A nanobody against a BrnT family toxin

The starting design is a 119-residue nanobody modelled against a bacterial toxin of the BrnT family.

Target: MVDLNQMTGFDWDPGNSRKSTDKHGISQAEAEQVFFNDPLIVADDVKHSTAEPRFNALGKTSEGRLLHVTFTLRQSSTLIRVISARAMNRKERTLYEKA

Starting design: EVQLVESGGGLVQAGGSLRLSCAASGFTFFLYKMGWYRQAPGKQRVVVASIIFFGIANYANSVKGRFTISRDNAKNTVYLQMNSLKPEDTAVYYCARRSLGIDGIEDSWGQGTQVTVSS

Co-folded model of the target and the binder:
């Protein structure tokens, strides 16, 4: 059963569909996989986002690729819009591997 | 402010069942990994079960097949259904939220709820 009161999918359009692929070589599928694999660690909201809150997550693809994903929420928090996805840097990998 | 409030603990005979609840507030609940931990007297707090964003759950080997973690994102609540309880399940059970804070991985904890399983 899909819970219609919670996140149900991803928001891709021409504005974001190729950004991480073109800049970092990270496909839409790889970015999406991060949200389905444990560990998935979302940054605590240290600053109140005002106009469009952005979230940062550390996670991995199904093949074990370690990614940092910046995303926002759309349609009353029912869709994830990936803003960027890139490989973790050394500091991020160190923190993530301790998770 | 992150708040986690556990309930549902109590005294139960071996073989019985309990359902723990953890009411969460102060954060965007569905984004964060939630977990149940337990601490027996004189022992370290250890993970029992965890559940991430889209409901993927993981369990400690000692509870697989007996315990089920679930989350209701509409109610900002995480549950632990505990079946076939054994005396070794006796512990204080804590709800936790895991996040990436300024200084690294951080856990936020509730106050705990006591589960006592008598033989």
């Amino acid at each position: 059963m899909v819970d219609l009161n919670q996140m149900t999918g991803f928001d891709w359009d021409p504005g974001n569909s190729r950004k991480s692929t073109d800049k970092h070589g990270i496909s839409q599928a790889e970015a999406e996989q991060v949200f389905f694999n444990d560990p998935l660690i979302v940054a605590d909201d240290v600053k109140h986002s005002t106009a469009e809150p952005r979230f940062n997550a550390l996670g991995k693809t199904s093949e074990g690729r370690l990614l940092h994903v910046t995303f926002t929420l759309r349609q009353s928090s029912t869709l994830i819009r990936v803003i960027s996805a890139r490989a973790m840097n050394r500091k991020e990998r160190t923190l993530y591997e301790k998770a | 402010e992150v708040q986690l409030v556990e309930s549902g603990g109590g005294l139960v005979q071996a073989g019985g069942s309990l359902r723990l609840s953890c009411a969460a507030s102060g954060f965007t609940f569905f984004l964060y990994k939630m977990g149940w931990y337990r601490q027996a007297p004189g022992k370290q707090r250890v993970v029992v079960a965890s559940i991430i964003f889209f409901g993927i759950a993981n369990y400690a080997n000692s509870v697989k097949g007996r315990f089920t973690i679930s989350r209701d994102n509409a109610k900002n609540t995480v549950y632990l259904q505990m079946n076939s309880l054994k005396p070794e399940d006796t512990a204080v059970y804590y709800c936790a939220r895991r996040s990436l804070g300024i200084d690294g991985i951080e856990d936020s904890w509730g106050q705990g709820t006591q589960v006592t399983v008598s033989s």

All structures and binding changes described here are computed predictions, not experimental observations. Numbering runs sequentially along each chain, without an antibody scheme.

In the binder's CDR1, F30 and L31 cover a hydrophobic patch that includes target M7, F55, F71 and L73. In CDR2, F53 and F54 lie against target F35 and I80, while binder K33 and N58 reach the acidic target residue D38. In CDR3, L100 pairs its backbone with the target strand at V42 and D44. Each candidate is made from, and compared with, the best design so far, called the template.

Relative to the starting design, G104D is predicted to favor complex formation. The CDR3 glycine only grazes target L95, whereas the aspartate forms a salt bridge with K98 on the same target helix. Binder D103 also gains a salt bridge, to target K91, so an acidic loop appears to complement this basic stretch. The candidate becomes the template.

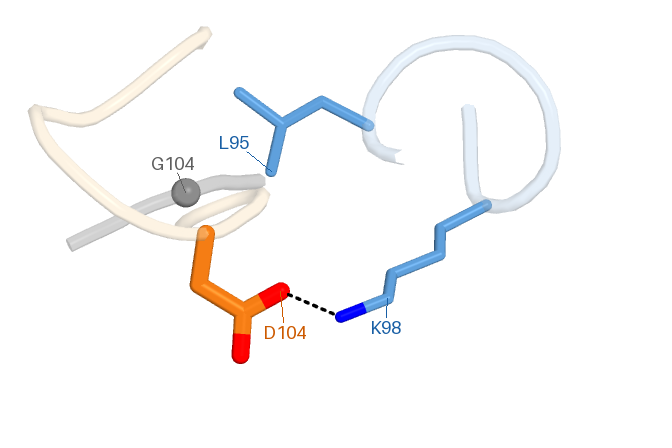
G104D beside target L95 and K98, with the old side chain gray, the new one orange and target residues blue. The close-ups each come from a single predicted structure, whose polar contacts are dashed; the discussion ignores those that don't recur across predictions.

The pair I52R and S99A is classed as affinity-enhancing in the prediction. In CDR2, isoleucine merely rests against target D38. Arginine forms a salt bridge with it, hydrogen-bonds to the backbone of target F35, F36 and N37, and lies along F36 and L40, while binder K33 and N58 release D38. In CDR3, the new alanine settles against target D44. The arginine network is a plausible source of the gain, though this candidate cannot separate the swaps. Both are kept.

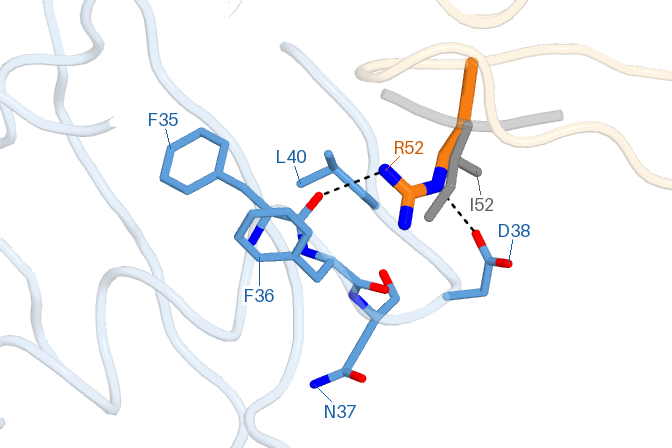
I52R with target F35, F36, N37, D38 and L40.

Set against the template, the candidate with L100V and I102P shows inferior predicted binding. Valine preserves the backbone pairing with target V42 and D44 but no longer reaches target L58 and L95. Proline retains the backbone hydrogen bond to target K91. Either the shorter side chain or a stiffer CDR3 could be responsible, and neither swap is kept.

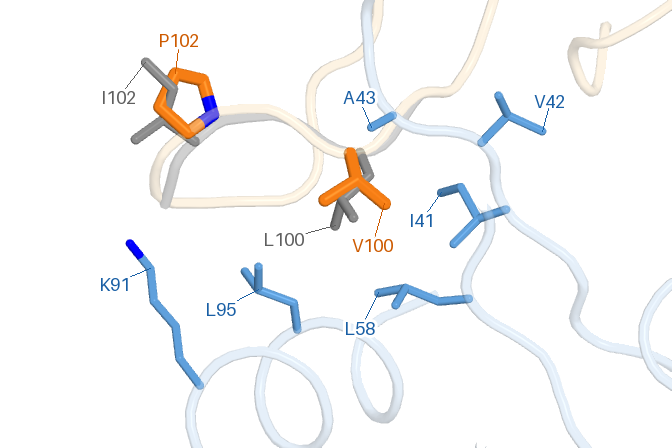
L100V and I102P with target I41, V42, A43, L58, K91 and L95.

In silico, F53M should raise affinity for the target. The CDR2 phenylalanine touches target F35, L40 and I80, and methionine retains only F35. The contacts alone do not explain the gain, although a flexible chain may fit this hydrophobic site with less strain than a rigid ring. M53 joins the template.

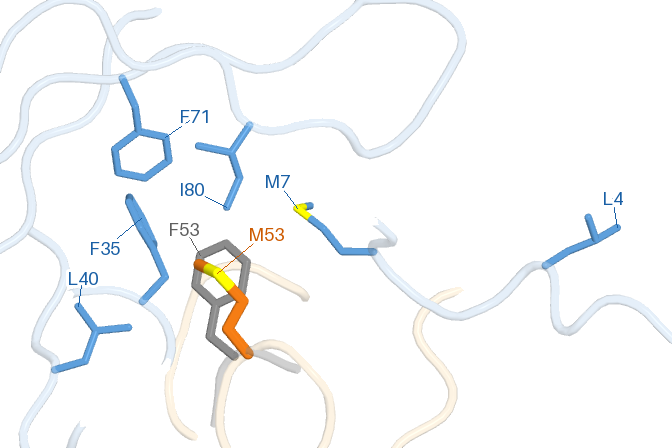
F53M among target L4, M7, F35, L40, F71 and I80.

E106K seems to leave modelled complex formation unaffected. The CDR3 glutamate sits near the like charge of target D44, and lysine turns that encounter into a salt bridge. The pairing looks attractive, but the cost of stripping water from the charges may cancel its benefit. The template keeps E106.

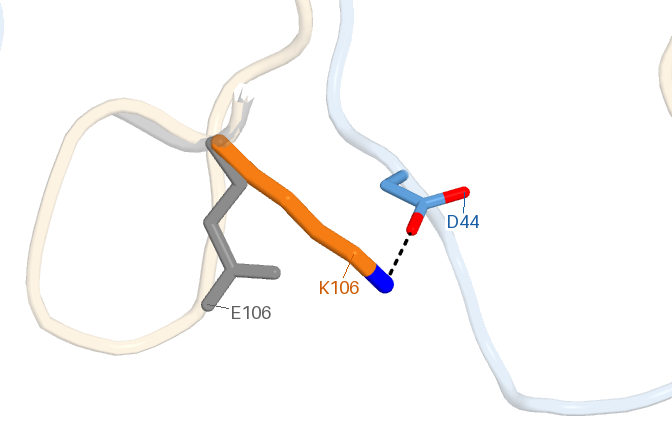
E106K beside target D44.

The prediction classes R52T as affinity-reducing. Threonine scarcely reaches target D38, and it gives up the arginine's salt bridge, its hydrogen bonds to the backbone of target F35 and N37, and its packing against F36 and L40. Binder T28 and Y32 lose contacts too. This lone swap supports a real contribution from R52, which stays.

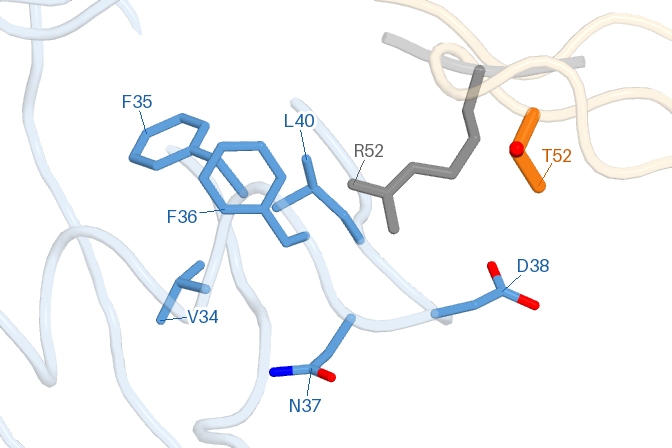
R52T with target V34 through D38 and L40.

When R52K and N58K together are compared with the template, computed binding is inferior. Both lysines form salt bridges with target D38, which binder N58 again hydrogen-bonds in the current template. K52, however, lacks the arginine's bonds to the target backbone. Positive charge alone thus seems insufficient, perhaps because only arginine's broad guanidinium group spans these acceptors. The pair is set aside.

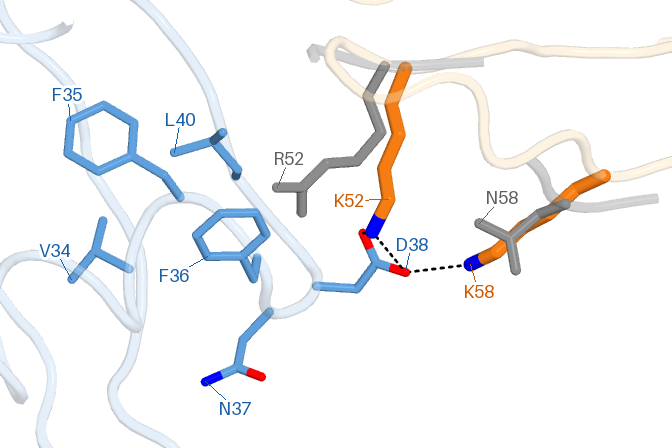
R52K and N58K with target V34 through D38 and L40.

By calculation, Y32F should not appreciably alter affinity. The CDR1 ring still lies against target V42, A43 and D44, while hydrogen bonds to the backbone of target A43 and D45 disappear with the hydroxyl. Those bonds apparently bring little net benefit, as often happens when water can take their place. Y32 remains.

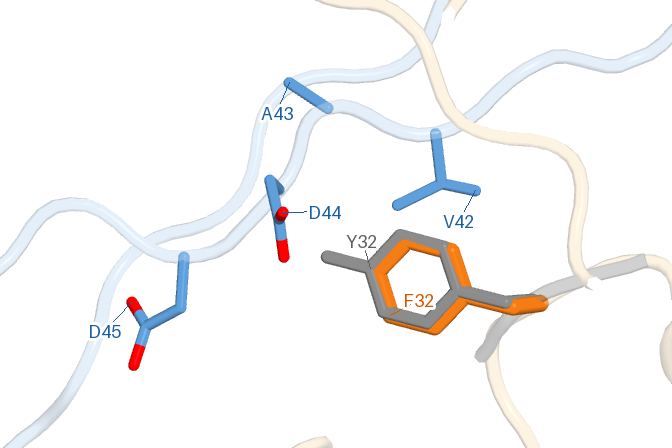
Y32F along target V42, A43, D44 and D45.

Relative to the template, I102K is predicted to disfavor complex formation strongly. This CDR3 position loses its backbone hydrogen bond to target K91, and CDR1 loses contacts with target A43, D44 and D45. A positive charge beside the target lysine may push the loop away and disturb the wider fit. The template retains I102.

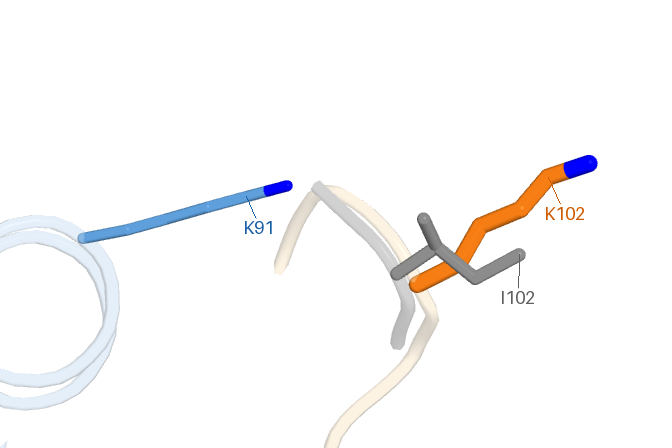
I102K beside target K91.

The combination of R52I, R98I and I102P is classed as strongly affinity-reducing in the model. In the template, binder R52 holds the target loop around D38, R98 leans on target I41, and I102 bonds through its backbone to target K91. The candidate cannot be placed reliably on the target, so its contacts are unknown and no single swap can be blamed. None is carried forward.

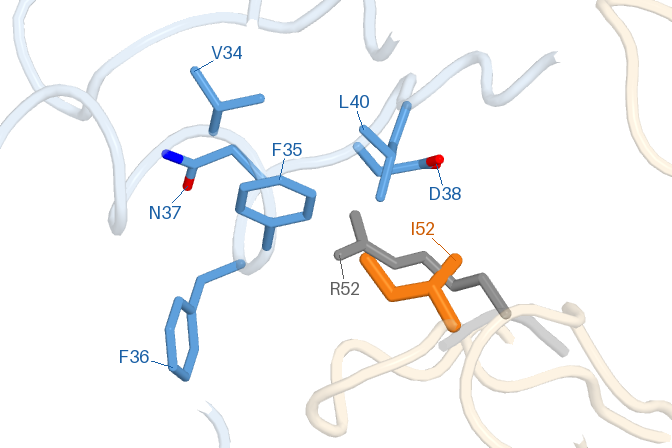
R52I with target V34 through D38 and L40.

The candidate bearing F30S, L31V and N58K is set against the template, and its predicted binding is superior. In CDR1, serine largely gives up the phenylalanine's contact with target L73, while valine keeps target F55, F71 and L73 and adds V42. In CDR2, lysine replaces a hydrogen bond to target D38 with a salt bridge. Binder Y32 now hydrogen-bonds to target D44, and M53 reaches target M7. Smaller CDR1 residues may seat the loop better, or the added charge may help. The credit cannot be divided, and all three swaps enter the template.

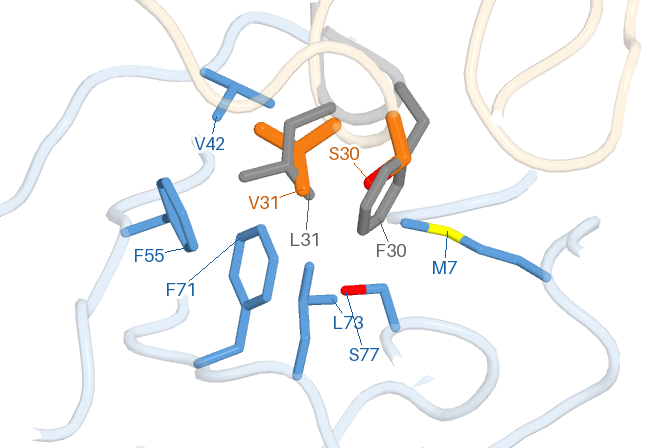
L31V and F30S with target M7, V42, F55, F71, L73 and S77.

In silico, D103N with D104W should lower affinity. Both binder aspartates engage target K98, D103 through its backbone and D104 through a salt bridge. Asparagine bonds to target K91 instead, and tryptophan, for all its size, only brushes target L95. The result agrees with the earlier benefit of an acid at position 104, and both aspartates stay.

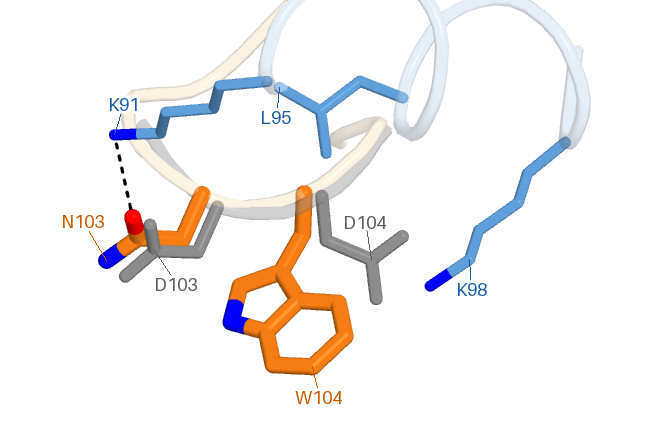
D103N and D104W with target K91, L95 and K98.

R98I seems to disfavor complex formation in the model. The binder's arginine rests against target I41, which the shorter, branched isoleucine hardly reaches. Arginine can serve as a long packing residue as well as a charge, and reach may matter more here than hydrophobicity. The swap is dropped.

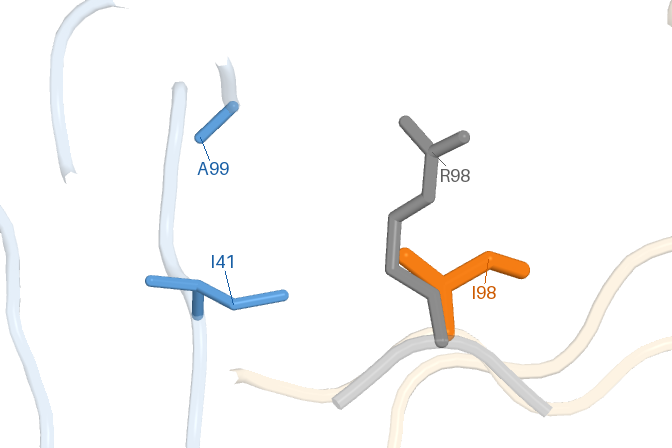
Binder R98I with target I41 and A99.

Together, Y32M and D103M are predicted to be strongly affinity-reducing. M32 keeps target V42 but loses the tyrosine's contact with A43 and its hydrogen bonds to D44. M103 leaves target K98 for I41, V42, A43 and L58, much of the surface that binder L100 occupies in the template, and L100 loses its backbone pairing. The new hydrophobic residue may compete for that site and rearrange CDR3, though loss of the CDR1 ring could also contribute. The template is unchanged.

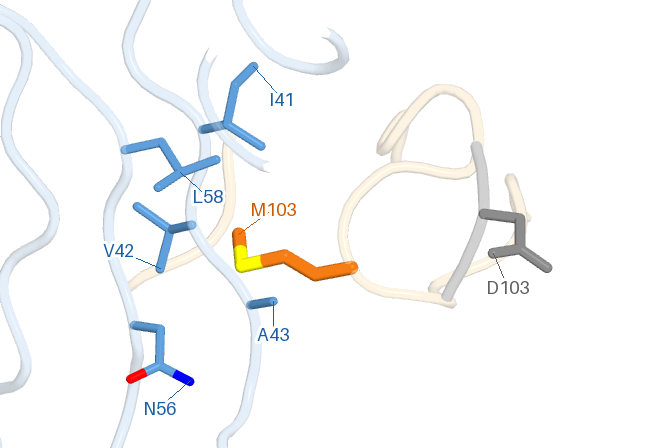
D103M with target I41, V42, A43, N56 and L58, the old binder laid onto the new pose.

Compared with the template, the candidate with T28F, V31W and R52Y has far inferior computed binding. The larger CDR1 rings keep target F55 and extend to target M1 and L4, but W31 loses target V42. Y52 lies against target D38 and P39 without the arginine's salt bridge or backbone bonds. The whole binder shifts, and its F54 leaves target T8 and F10. Crowding and the loss of the polar anchor are both plausible causes, and no swap is retained.

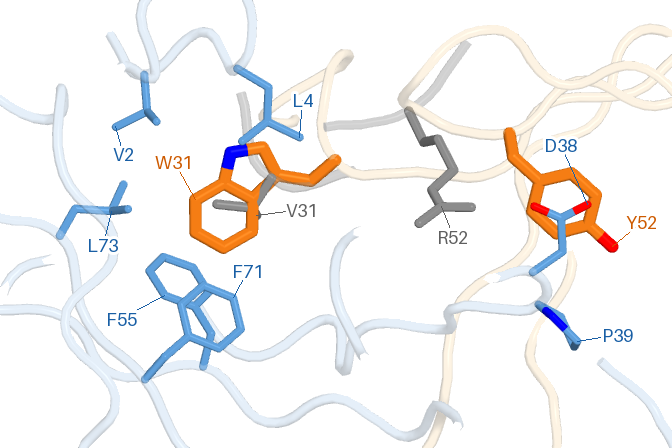
V31W and R52Y with target V2, L4, D38, P39, F55, F71 and L73.

By calculation, L100Y should leave affinity about where it is. Tyrosine preserves the backbone pairing with target V42 and the leucine's contacts with target I41, A43, L58 and L95, adding packing against V42 and N56. The site evidently has room for a ring but offers no clear reward for it. L100 stays.

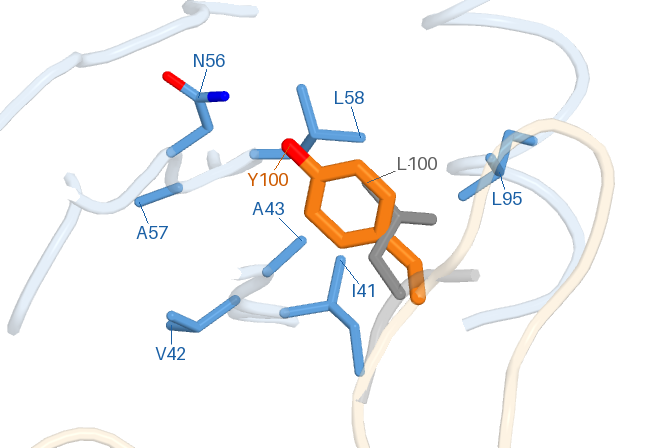
L100Y with target I41, V42, A43, N56, A57, L58 and L95.

Relative to the template, I105E is expected to disfavor complex formation strongly. The CDR3 isoleucine sits against target K98 and A99. Glutamate lies instead at target A43 and D44, bonding to the backbone of D44 while close to its negative charge. Binder L100 loses its backbone pairing, and binder R98 loses target I41. The isoleucine probably helps hold the loop in register, and it is retained.

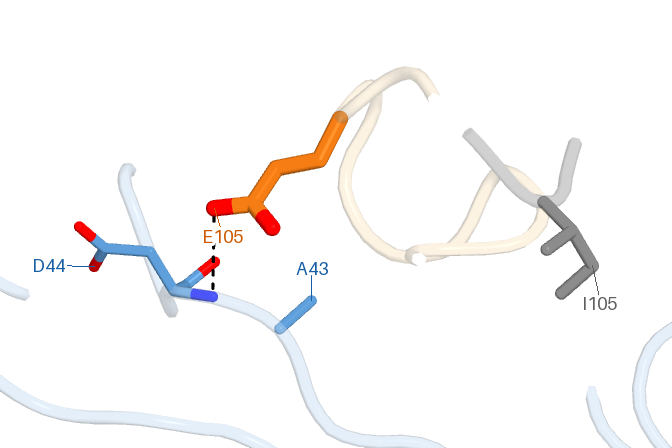
I105E with target A43 and D44, the old binder laid onto the new pose.

The best design overall carries F30S, L31V, I52R, F53M, N58K, S99A and G104D, and its predicted binding is far better than that of the starting design, with a confidently modelled interface.

Final design: EVQLVESGGGLVQAGGSLRLSCAASGFTFSVYKMGWYRQAPGKQRVVVASIRMFGIAKYANSVKGRFTISRDNAKNTVYLQMNSLKPEDTAVYYCARRALGIDDIEDSWGQGTQVTVSS

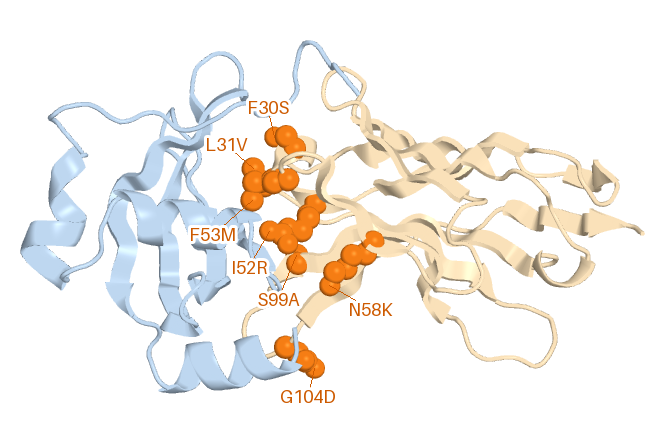
The final complex, with the target pale blue, the binder pale orange and side chains that differ from the start as orange spheres.

Against this target, the predictions favor hydrophobic packing bordered by well-placed charges. In CDR2 they favor arginine at 52, which engages both target D38 and the neighboring backbone, with methionine at 53 and F54 on the patch around target M7, F35 and F36. Lysine at 58 and smaller residues at 30 and 31 are favored as a group, and either tyrosine or phenylalanine serves at 32. In CDR3 they favor leucine or tyrosine at 100, paired with the backbone of target V42, supported by the long arginine at 98 and isoleucines at 102 and 105, with aspartate at 104 facing target K98.

The predictions argue against replacing binder R52, even with lysine, and against placing lysine at 102 or glutamate at 105, each of which ends up near a like charge. Bulky rings at 28 and 31 and methionine at 103 are also suspect, though they appear only in combinations. An added contact does not reliably improve predicted binding, and candidates that disrupt the CDR3 backbone pairing are among those that fare worst.